# An antibody Fv against a DUF2283 domain protein

Our target was a DUF2283 domain-containing protein from Oscillatoriales, possibly a single domain of it, with this sequence: MEITVDNAVDAAYIRLSSSEIVDSETVSDDIIFDYDKDDRVIGVEVLRFSRQQLDNLLKTIPFESESQKSELINLWNFKRAIA

We began with this antibody Fv, a pair of heavy and light variable domains: VH: EVQLVQSGAEVKKPGASVKVSCKASGYTFTRFIIYWVRQAPGQGLEWIGEIYPDDGETNFNEKFKSRATLTVDTSTSTAYLELSSLRSEDTAVYYCARESFHTYWGQGTLVTVSS VL: DIQMTQSPSSLSASVGDRVTITCKASQNINENLAWFQQKPGKAPKGLIRSFSILQSGVPSRFSGSGSGTDFTLTISSLQPEDFATYYCQQHNSVPYTFGQGTKVEIK

The predicted pose of the binder on its target:
Amino acid sequence: MEITVDNAVDAAYIRLSSSEIVDSETVSDDIIFDYDKDDRVIGVEVLRFSRQQLDNLLKTIPFESESQKSELINLWNFKRAIA
Amino acid sequence: EVQLVQSGAEVKKPGASVKVSCKASGYTFTRFIIYWVRQAPGQGLEWIGEIYPDDGETNFNEKFKSRATLTVDTSTSTAYLELSSLRSEDTAVYYCARESFHTYWGQGTLVTVSS
Amino acid sequence: DIQMTQSPSSLSASVGDRVTITCKASQNINENLAWFQQKPGKAPKGLIRSFSILQSGVPSRFSGSGSGTDFTLTISSLQPEDFATYYCQQHNSVPYTFGQGTKVEIK
Repeated sequence: MEITVDNAVDAAYIRLSSSEIVDSETVSDDIIFDYDKDDRVIGVEVLRFSRQQLDNLLKTIPFESESQKSELINLWNFKRAIA
Repeated sequence: EVQLVQSGAEVKKPGASVKVSCKASGYTFTRFIIYWVRQAPGQGLEWIGEIYPDDGETNFNEKFKSRATLTVDTSTSTAYLELSSLRSEDTAVYYCARESFHTYWGQGTLVTVSS
Repeated sequence: DIQMTQSPSSLSASVGDRVTITCKASQNINENLAWFQQKPGKAPKGLIRSFSILQSGVPSRFSGSGSGTDFTLTISSLQPEDFATYYCQQHNSVPYTFGQGTKVEIK
């Protein structure tokens, strides 16, 4: 899992897997899901990164495991601390 | 479906002004920066500037700052580029784009400046 | 302003070839590089942002690598629809400058 922050647009990209992106969906005003061919969420674009609450993101993403969720929490907190 | 639809081609004389529109649909207009790029015939891409639709803040390439104005109308989800004091070297296709990890472009607007 | 220099300016390749295009920045741009594809008479199309993140609908044969000042776009197996001009753009510092372009021609 990787998180990439783009300060030019105040957004972050969360890469959940390396599969090909075949479709995207706006799931809320600040959250966009990228899907593979099997309708798995493989990437997440988060707008207004500096203003986002992690709890809302955790409720929105359909994690495949608790370890995936824990990895996101750690990476997010690290990226917010150095942002 | 995200779409950016630009106004039609323009023919102008030197010294005139042009205003190009860019109507956005299929997304929340105020959540994304709009930037403008031009391409002279047979040439590469030149970044003009950007506007934040939520507060109207702008950043410009200094080359254009004295002649370019960027505005938005959030009620119609439309961005505008106005370029004044036109010269023949301003002849180009002008593009708007929605800046994000998934960038979408308008179809372009040809502006021809000739005497 | 940050100058972006692409290499090569043009190339010819056969279907199935691996194609590599480089982009050099005149100063450090961290990971803030985007790639665009433009076909004749069409608007540019976003391929990659933040040096390696593919846009939706972009085939996995496209990839990006690099950091700092040196970046690479790779097409692992060139297809007929990949005939186009490719541009890099830095999104680190205003003005967000483009490279001069690389024209890819199919033999």

Let's get our bearings at the site. The target presented strands bearing Tyr13, Ile32 and the acidic Asp6, Asp34 and Glu45, bordered by loops carrying Val9, Ile21, Asp29, Asp30, Leu47 and Arg48. Heavy CDR-H3 lay against the strands, heavy CDR-H1 faced the loop around target Asp29, and the light chain stretched from target Asp6 to Ile21.

All the structures and binding effects here were calculated, and none was measured. Each variant was compared with the parent, meaning the best design up to that point. Residues are numbered sequentially along each chain.

## The heavy loops at the strands and the acidic loop

We start in CDR-H3 with heavy S100G, which made a far poorer predicted binder. Heavy Ser100 had only grazed target Glu45, yet with glycine there the complex had no reliable pose. So light a contact hardly explains the result. Glycine allows a backbone more freedom, and it may have loosened a loop that this parent depended on.

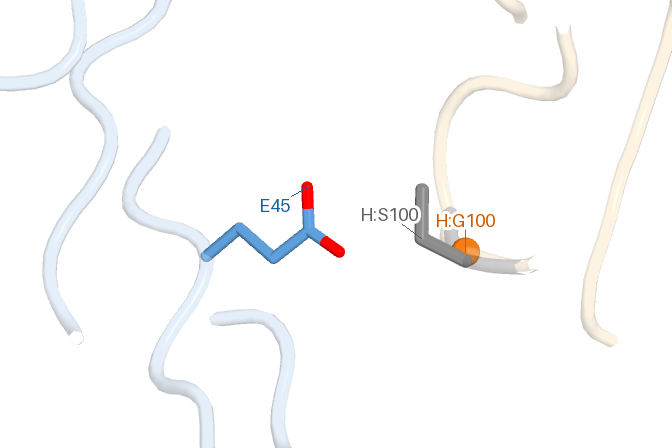
Heavy S100G is shown near target Glu45, with the old side chain in gray, the new in orange and target residues in blue. Throughout, dashed lines are the polar contacts of just the one model drawn; some don't hold up in repeat predictions, and the text doesn't count them.

Over in CDR-H1, heavy R31D sharply decreased predicted affinity. Heavy Arg31 had formed salt bridges with target Asp29 and Asp30 and rested against Leu47 and Arg48, despite sharing the latter's charge. The aspartate variant could not be placed with confidence. Presumably, reversing the charge turned attraction to that acidic loop into repulsion.

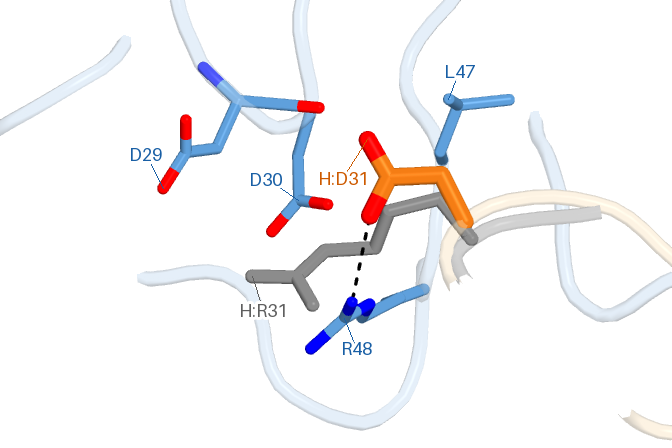
Heavy R31D is shown with target Asp29, Asp30, Leu47 and Arg48.

Heavy F101I was predicted to destabilize the complex severely. Look at what heavy Phe101 had been doing: its ring nestled among target Asp6, Ala11, Ala12, Tyr13 and Glu45, while its backbone hydrogen-bonded to Glu45. With isoleucine, no dependable pose emerged. Both side chains are hydrophobic, so the likely difference was shape, with a short, branched chain unable to cover the same surface as a flat ring.

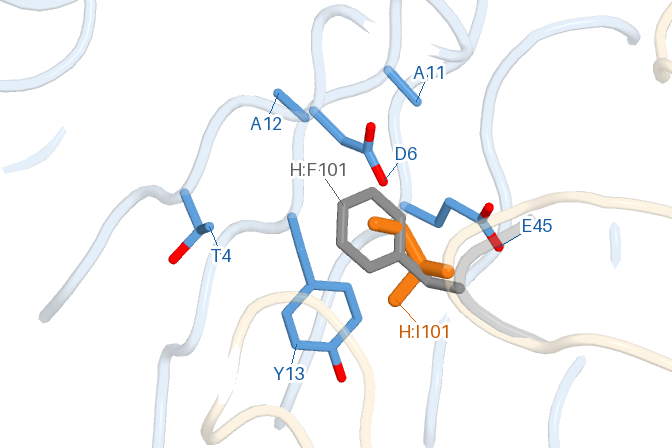
Heavy F101I is shown with target Thr4, Asp6, Ala11, Ala12, Tyr13 and Glu45.

## The light chain at target Asp6

Light H91R, in CDR-L3, scored below the parent. Light His91 had hydrogen-bonded to target Asp6. Arginine made a salt bridge there, touched Ala8 and added a backbone hydrogen bond with Asn7, but the whole pose shifted.

Heavy Ile33, Tyr35 and Tyr52 picked up contacts around target Val9 and Asp10. Meanwhile heavy Glu99 left target Val9, heavy His102 lost its hydrogen bond to target Asp34, and light Ile53 left target Tyr13. It seems that accommodating the longer side chain cost more than its salt bridge returned.

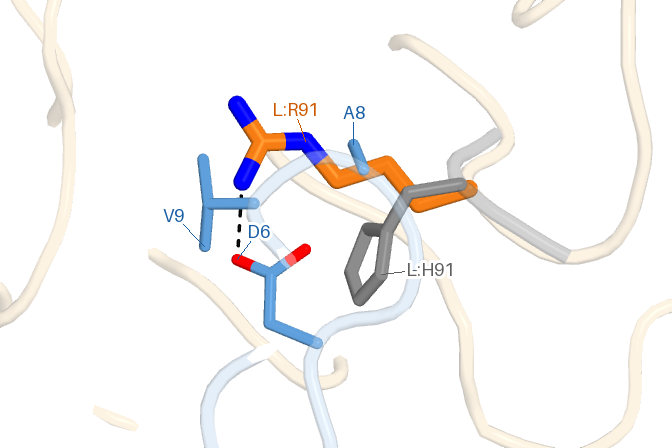
Light H91R is shown with target Asp6, Ala8 and Val9, with the old binder overlaid on the new pose.

## Around target Asp29 and Asp34

Heavy T28I was predicted to strengthen binding, and this variant became the parent. Heavy Thr28 had offered a hydrogen bond to target Asp29, whereas isoleucine simply leaned against that residue. Why might that help? An exposed hydrogen bond competes with water and often earns little, so a larger nonpolar contact may have been worth more.

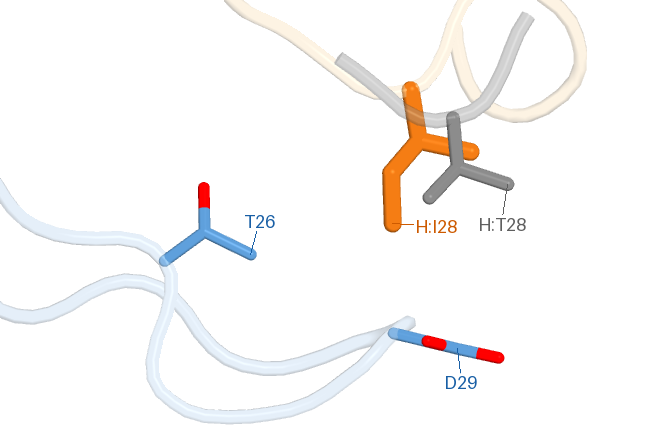
Heavy T28I is shown with target Thr26 and Asp29.

With heavy H102R, predicted affinity decreased. Heavy His102 had sat against target Asp34 and hydrogen-bonded to it. Arginine made salt bridges with Asp34 and Glu45 and a hydrogen bond with Ser24, and heavy Ser100 gained a hydrogen bond to target Glu45. However, the backbone hydrogen bond between light Gly57 and target Ile21 disappeared. The larger residue probably disturbed the fit nearby, even though its charge suited the surface.

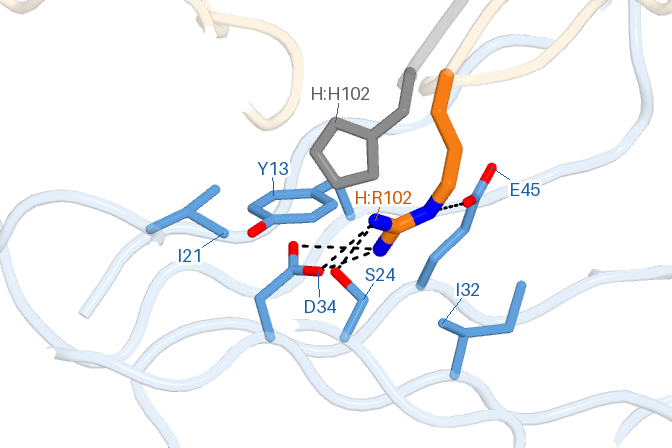
Heavy H102R is shown with target Tyr13, Ile21, Ser24, Ile32, Asp34 and Glu45.

## Along the light chain's edge

Light Y96W produced a much poorer predicted binder. Light Tyr96, in CDR-L3, had scarcely reached target Ala8, and tryptophan made firmer contact with it. That change does not account for the drop. This position usually lies near the junction of the heavy and light domains, so the extra bulk may have been awkward for the antibody itself.

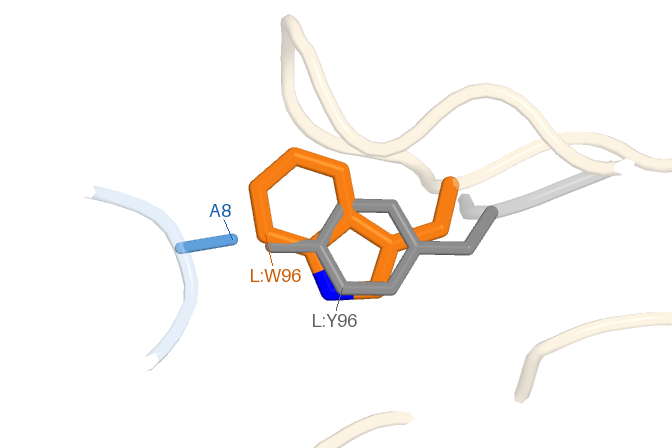
Light Y96W is shown with target Ala8.

In CDR-L2, light S52N scored above the parent and was carried forward alongside heavy T28I. Serine and asparagine both had only a glancing contact with target Arg15. The contacts therefore give us no explanation for the gain.

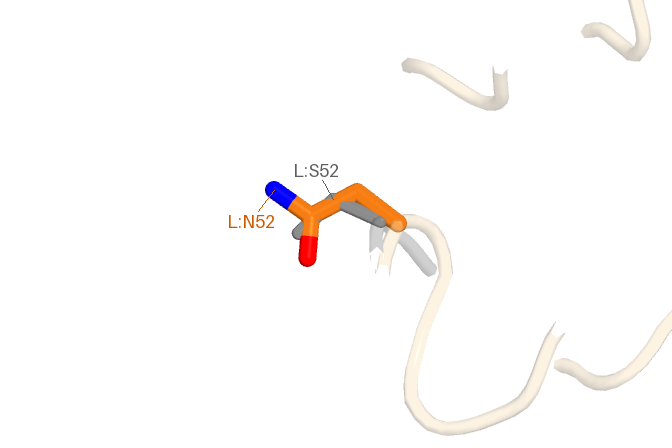
Light S52N is shown with no target residue near enough to be drawn.

Light S56T left predicted affinity essentially unchanged, and the parent kept its serine. Both residues lay against target Ile21. Threonine's additional methyl group was apparently tolerated without adding anything useful.

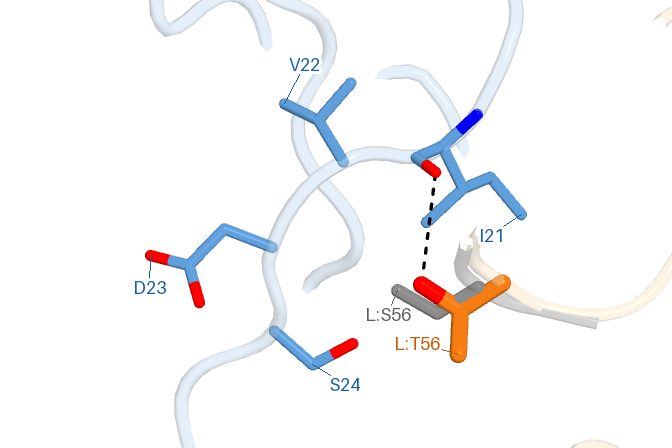
Light S56T is shown with target Ile21, Val22, Asp23 and Ser24.

## The heavy chain at the charged side chains

Heavy D54E, in CDR-H2, was predicted to stabilize the complex, and it joined the mutations already in the parent. Heavy Asp54 had made no consistent contact with the target, while glutamate formed a salt bridge with target Arg48. Notice that the charge stayed the same. The extra methylene most likely supplied the reach to put that charge to use.

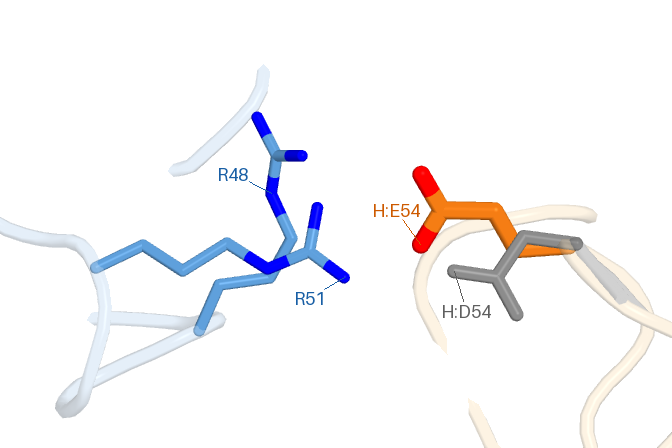
Heavy D54E is shown with target Arg48 and Arg51.

Heavy H102Y was predicted to weaken binding greatly. Like histidine, tyrosine touched target Asp34 and hydrogen-bonded to it, so the differences lay elsewhere. Heavy Ser100, heavy Phe101 and light His91 gained contacts with target Glu45, Thr4 and Asp6, respectively. But heavy Arg31 came off target Leu47, heavy Glu99 off target Val9, and light Ser56 off target Ile21. As with arginine at this position, a bigger side chain seems to have unsettled the surrounding interface.

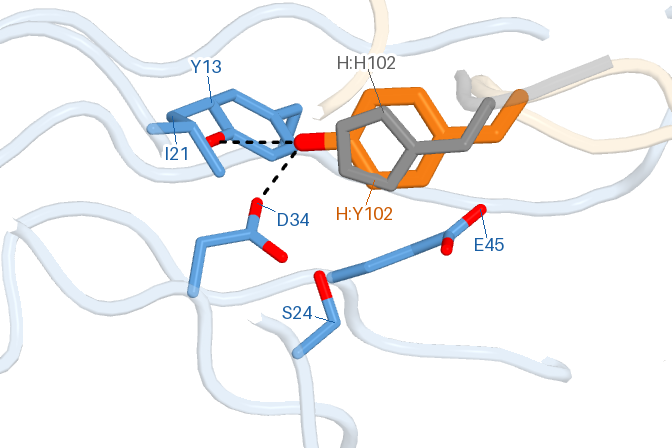
Heavy H102Y is shown with target Tyr13, Ile21, Ser24, Asp34 and Glu45.

Heavy R31E scored far below the parent. Glutamate still touched target Leu47 and found a hydrogen bond to the backbone of Asp30. But where arginine had made salt bridges, a negative charge now faced target Asp29 and Asp30, and heavy Ile28 also lost its contact with Asp29. This fits the repulsion we inferred for aspartate.

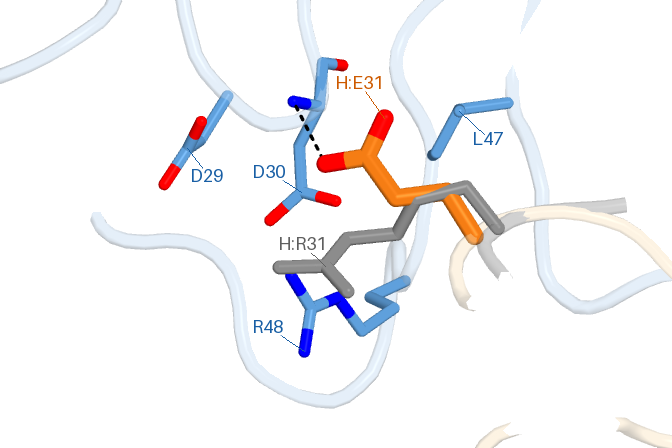
Heavy R31E is shown with target Asp29, Asp30, Leu47 and Arg48.

Heavy R31K decreased predicted affinity, though less than the acidic replacements had. Lysine kept the salt bridge to target Asp30 and still touched Asp29, but no longer paired with its charge. It also gave up the packing on target Leu47 and Arg48 while remaining near Arg48's positive charge, and heavy Ile28 slipped off target Asp29. Positive charge was evidently only part of the requirement: arginine's broad guanidinium group probably let it span the neighboring aspartates.

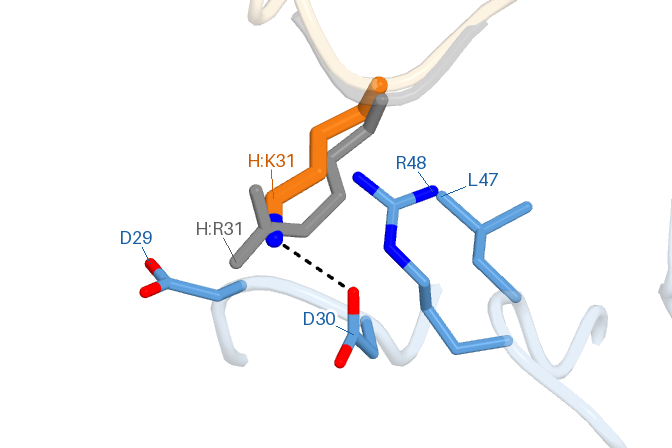
Heavy R31K is shown with target Asp29, Asp30, Leu47 and Arg48.

## CDR-L3 and CDR-H3 beside the strands

Light H91Y gave a poorer predicted binder. In this parent, light His91 only brushed target Asp6 and Ala8, and tyrosine did the same, so the contacts leave the loss unexplained. Since arginine had also scored lower here, limited room is one possibility.

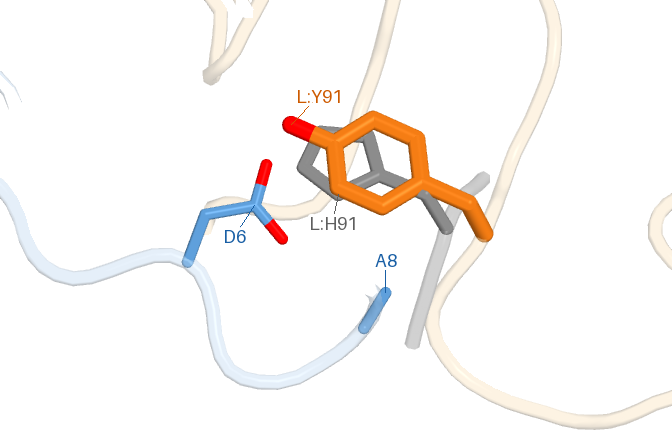
Light H91Y is shown with target Asp6 and Ala8.

Heavy S100G, now made on the current parent, scored about level with it and was not adopted. Serine's faint contact with target Glu45 vanished, as did the backbone hydrogen bond from heavy Phe101 to that residue. Recall that the same mutation had been very costly in the starting design. Perhaps the mutations acquired since then together helped the complex tolerate a looser loop, although we cannot credit any one of them.

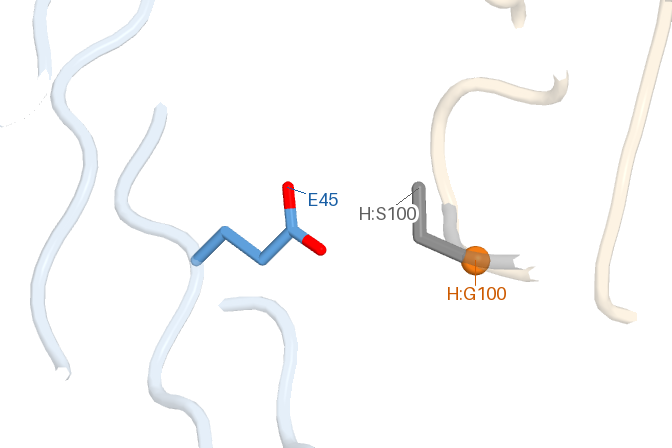
Heavy S100G is shown beside target Glu45.

## The hydrophobic patch at target Ile32 and Leu47

Heavy F32T was predicted to destabilize the complex substantially. Heavy Phe32, in CDR-H1, had covered target Ile32 and Leu47, but threonine reached only Leu47, and neighboring heavy Arg31 lost its own contact there. New hydrogen bonds from heavy Ser100 to target Glu45 and from light His91 to target Asp6 did not compensate. The small, polar side chain probably left the patch poorly covered.

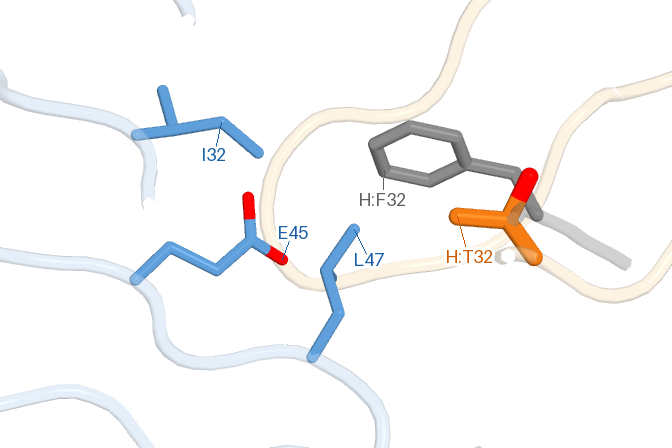
Heavy F32T is shown with target Ile32, Glu45 and Leu47.

For heavy F32L, predicted affinity also decreased steeply. Leucine kept target Leu47 but missed Ile32, and heavy Arg31 again came away from Leu47. There were gains, with heavy Ile28 touching target Thr26, heavy Arg31 settling against target Asp29, and light His91 hydrogen-bonding to target Asp6. Even so, hydrophobicity alone appeared insufficient, and the patch seemed to need the reach of the aromatic ring.

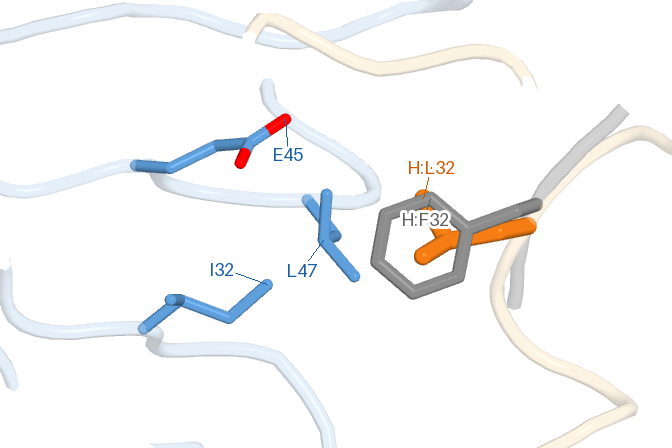
Heavy F32L is shown with target Ile32, Glu45 and Leu47.

## What the site asks of a binder

The best design overall carried heavy T28I, light S52N and heavy D54E. It was a far better predicted binder than the starting Fv, with a confidently modelled interface.

Here is its sequence: VH: EVQLVQSGAEVKKPGASVKVSCKASGYIFTRFIIYWVRQAPGQGLEWIGEIYPEDGETNFNEKFKSRATLTVDTSTSTAYLELSSLRSEDTAVYYCARESFHTYWGQGTLVTVSS VL: DIQMTQSPSSLSASVGDRVTITCKASQNINENLAWFQQKPGKAPKGLIRSFNILQSGVPSRFSGSGSGTDFTLTISSLQPEDFATYYCQQHNSVPYTFGQGTKVEIK

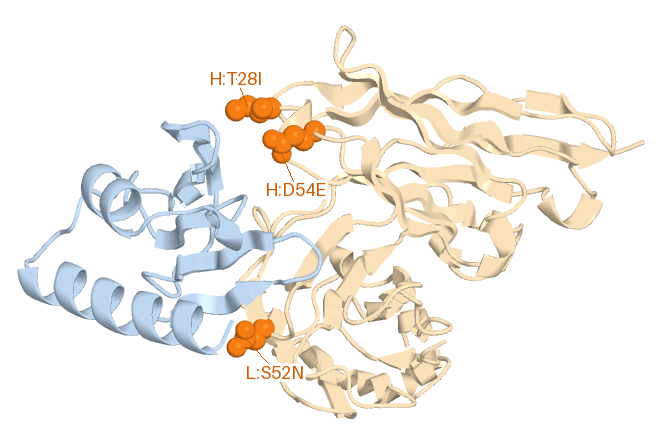
The whole final complex is shown with the target in pale blue, the binder in pale orange and the side chains that differ from the start as orange spheres.

So what should you take away? The predictions favored keeping the core of the heavy-chain interface: an aromatic Phe101 on the target strands around Tyr13, an aromatic Phe32 across target Ile32 and Leu47, Arg31 bridging target Asp29 and Asp30, and a compact His102 at target Asp34. Around that core, they favored nonpolar heavy Ile28 against target Asp29 and heavy Glu54, long enough to reach target Arg48. Light Asn52 was also preferred, for reasons the contacts did not reveal.

In the model, further support came from heavy Ile33 and Glu99 at target Val9, light Arg49 paired with target Asp6, light Ile53 on target Thr4 and Tyr13, and light Ser56, Gly57 and Ser60 along target Glu20 and Ile21. Of these, only light position 56 was varied, and it accepted threonine.

The predictions argued against acidic residues or lysine at heavy 31, smaller replacements for either phenylalanine, and bulkier side chains at heavy 102, light 91 or light 96. Serine was the safer choice at heavy 100, where the effect of glycine depended on the parent. On this largely acidic surface, a new salt bridge was predicted to help when it left the surrounding contacts in place.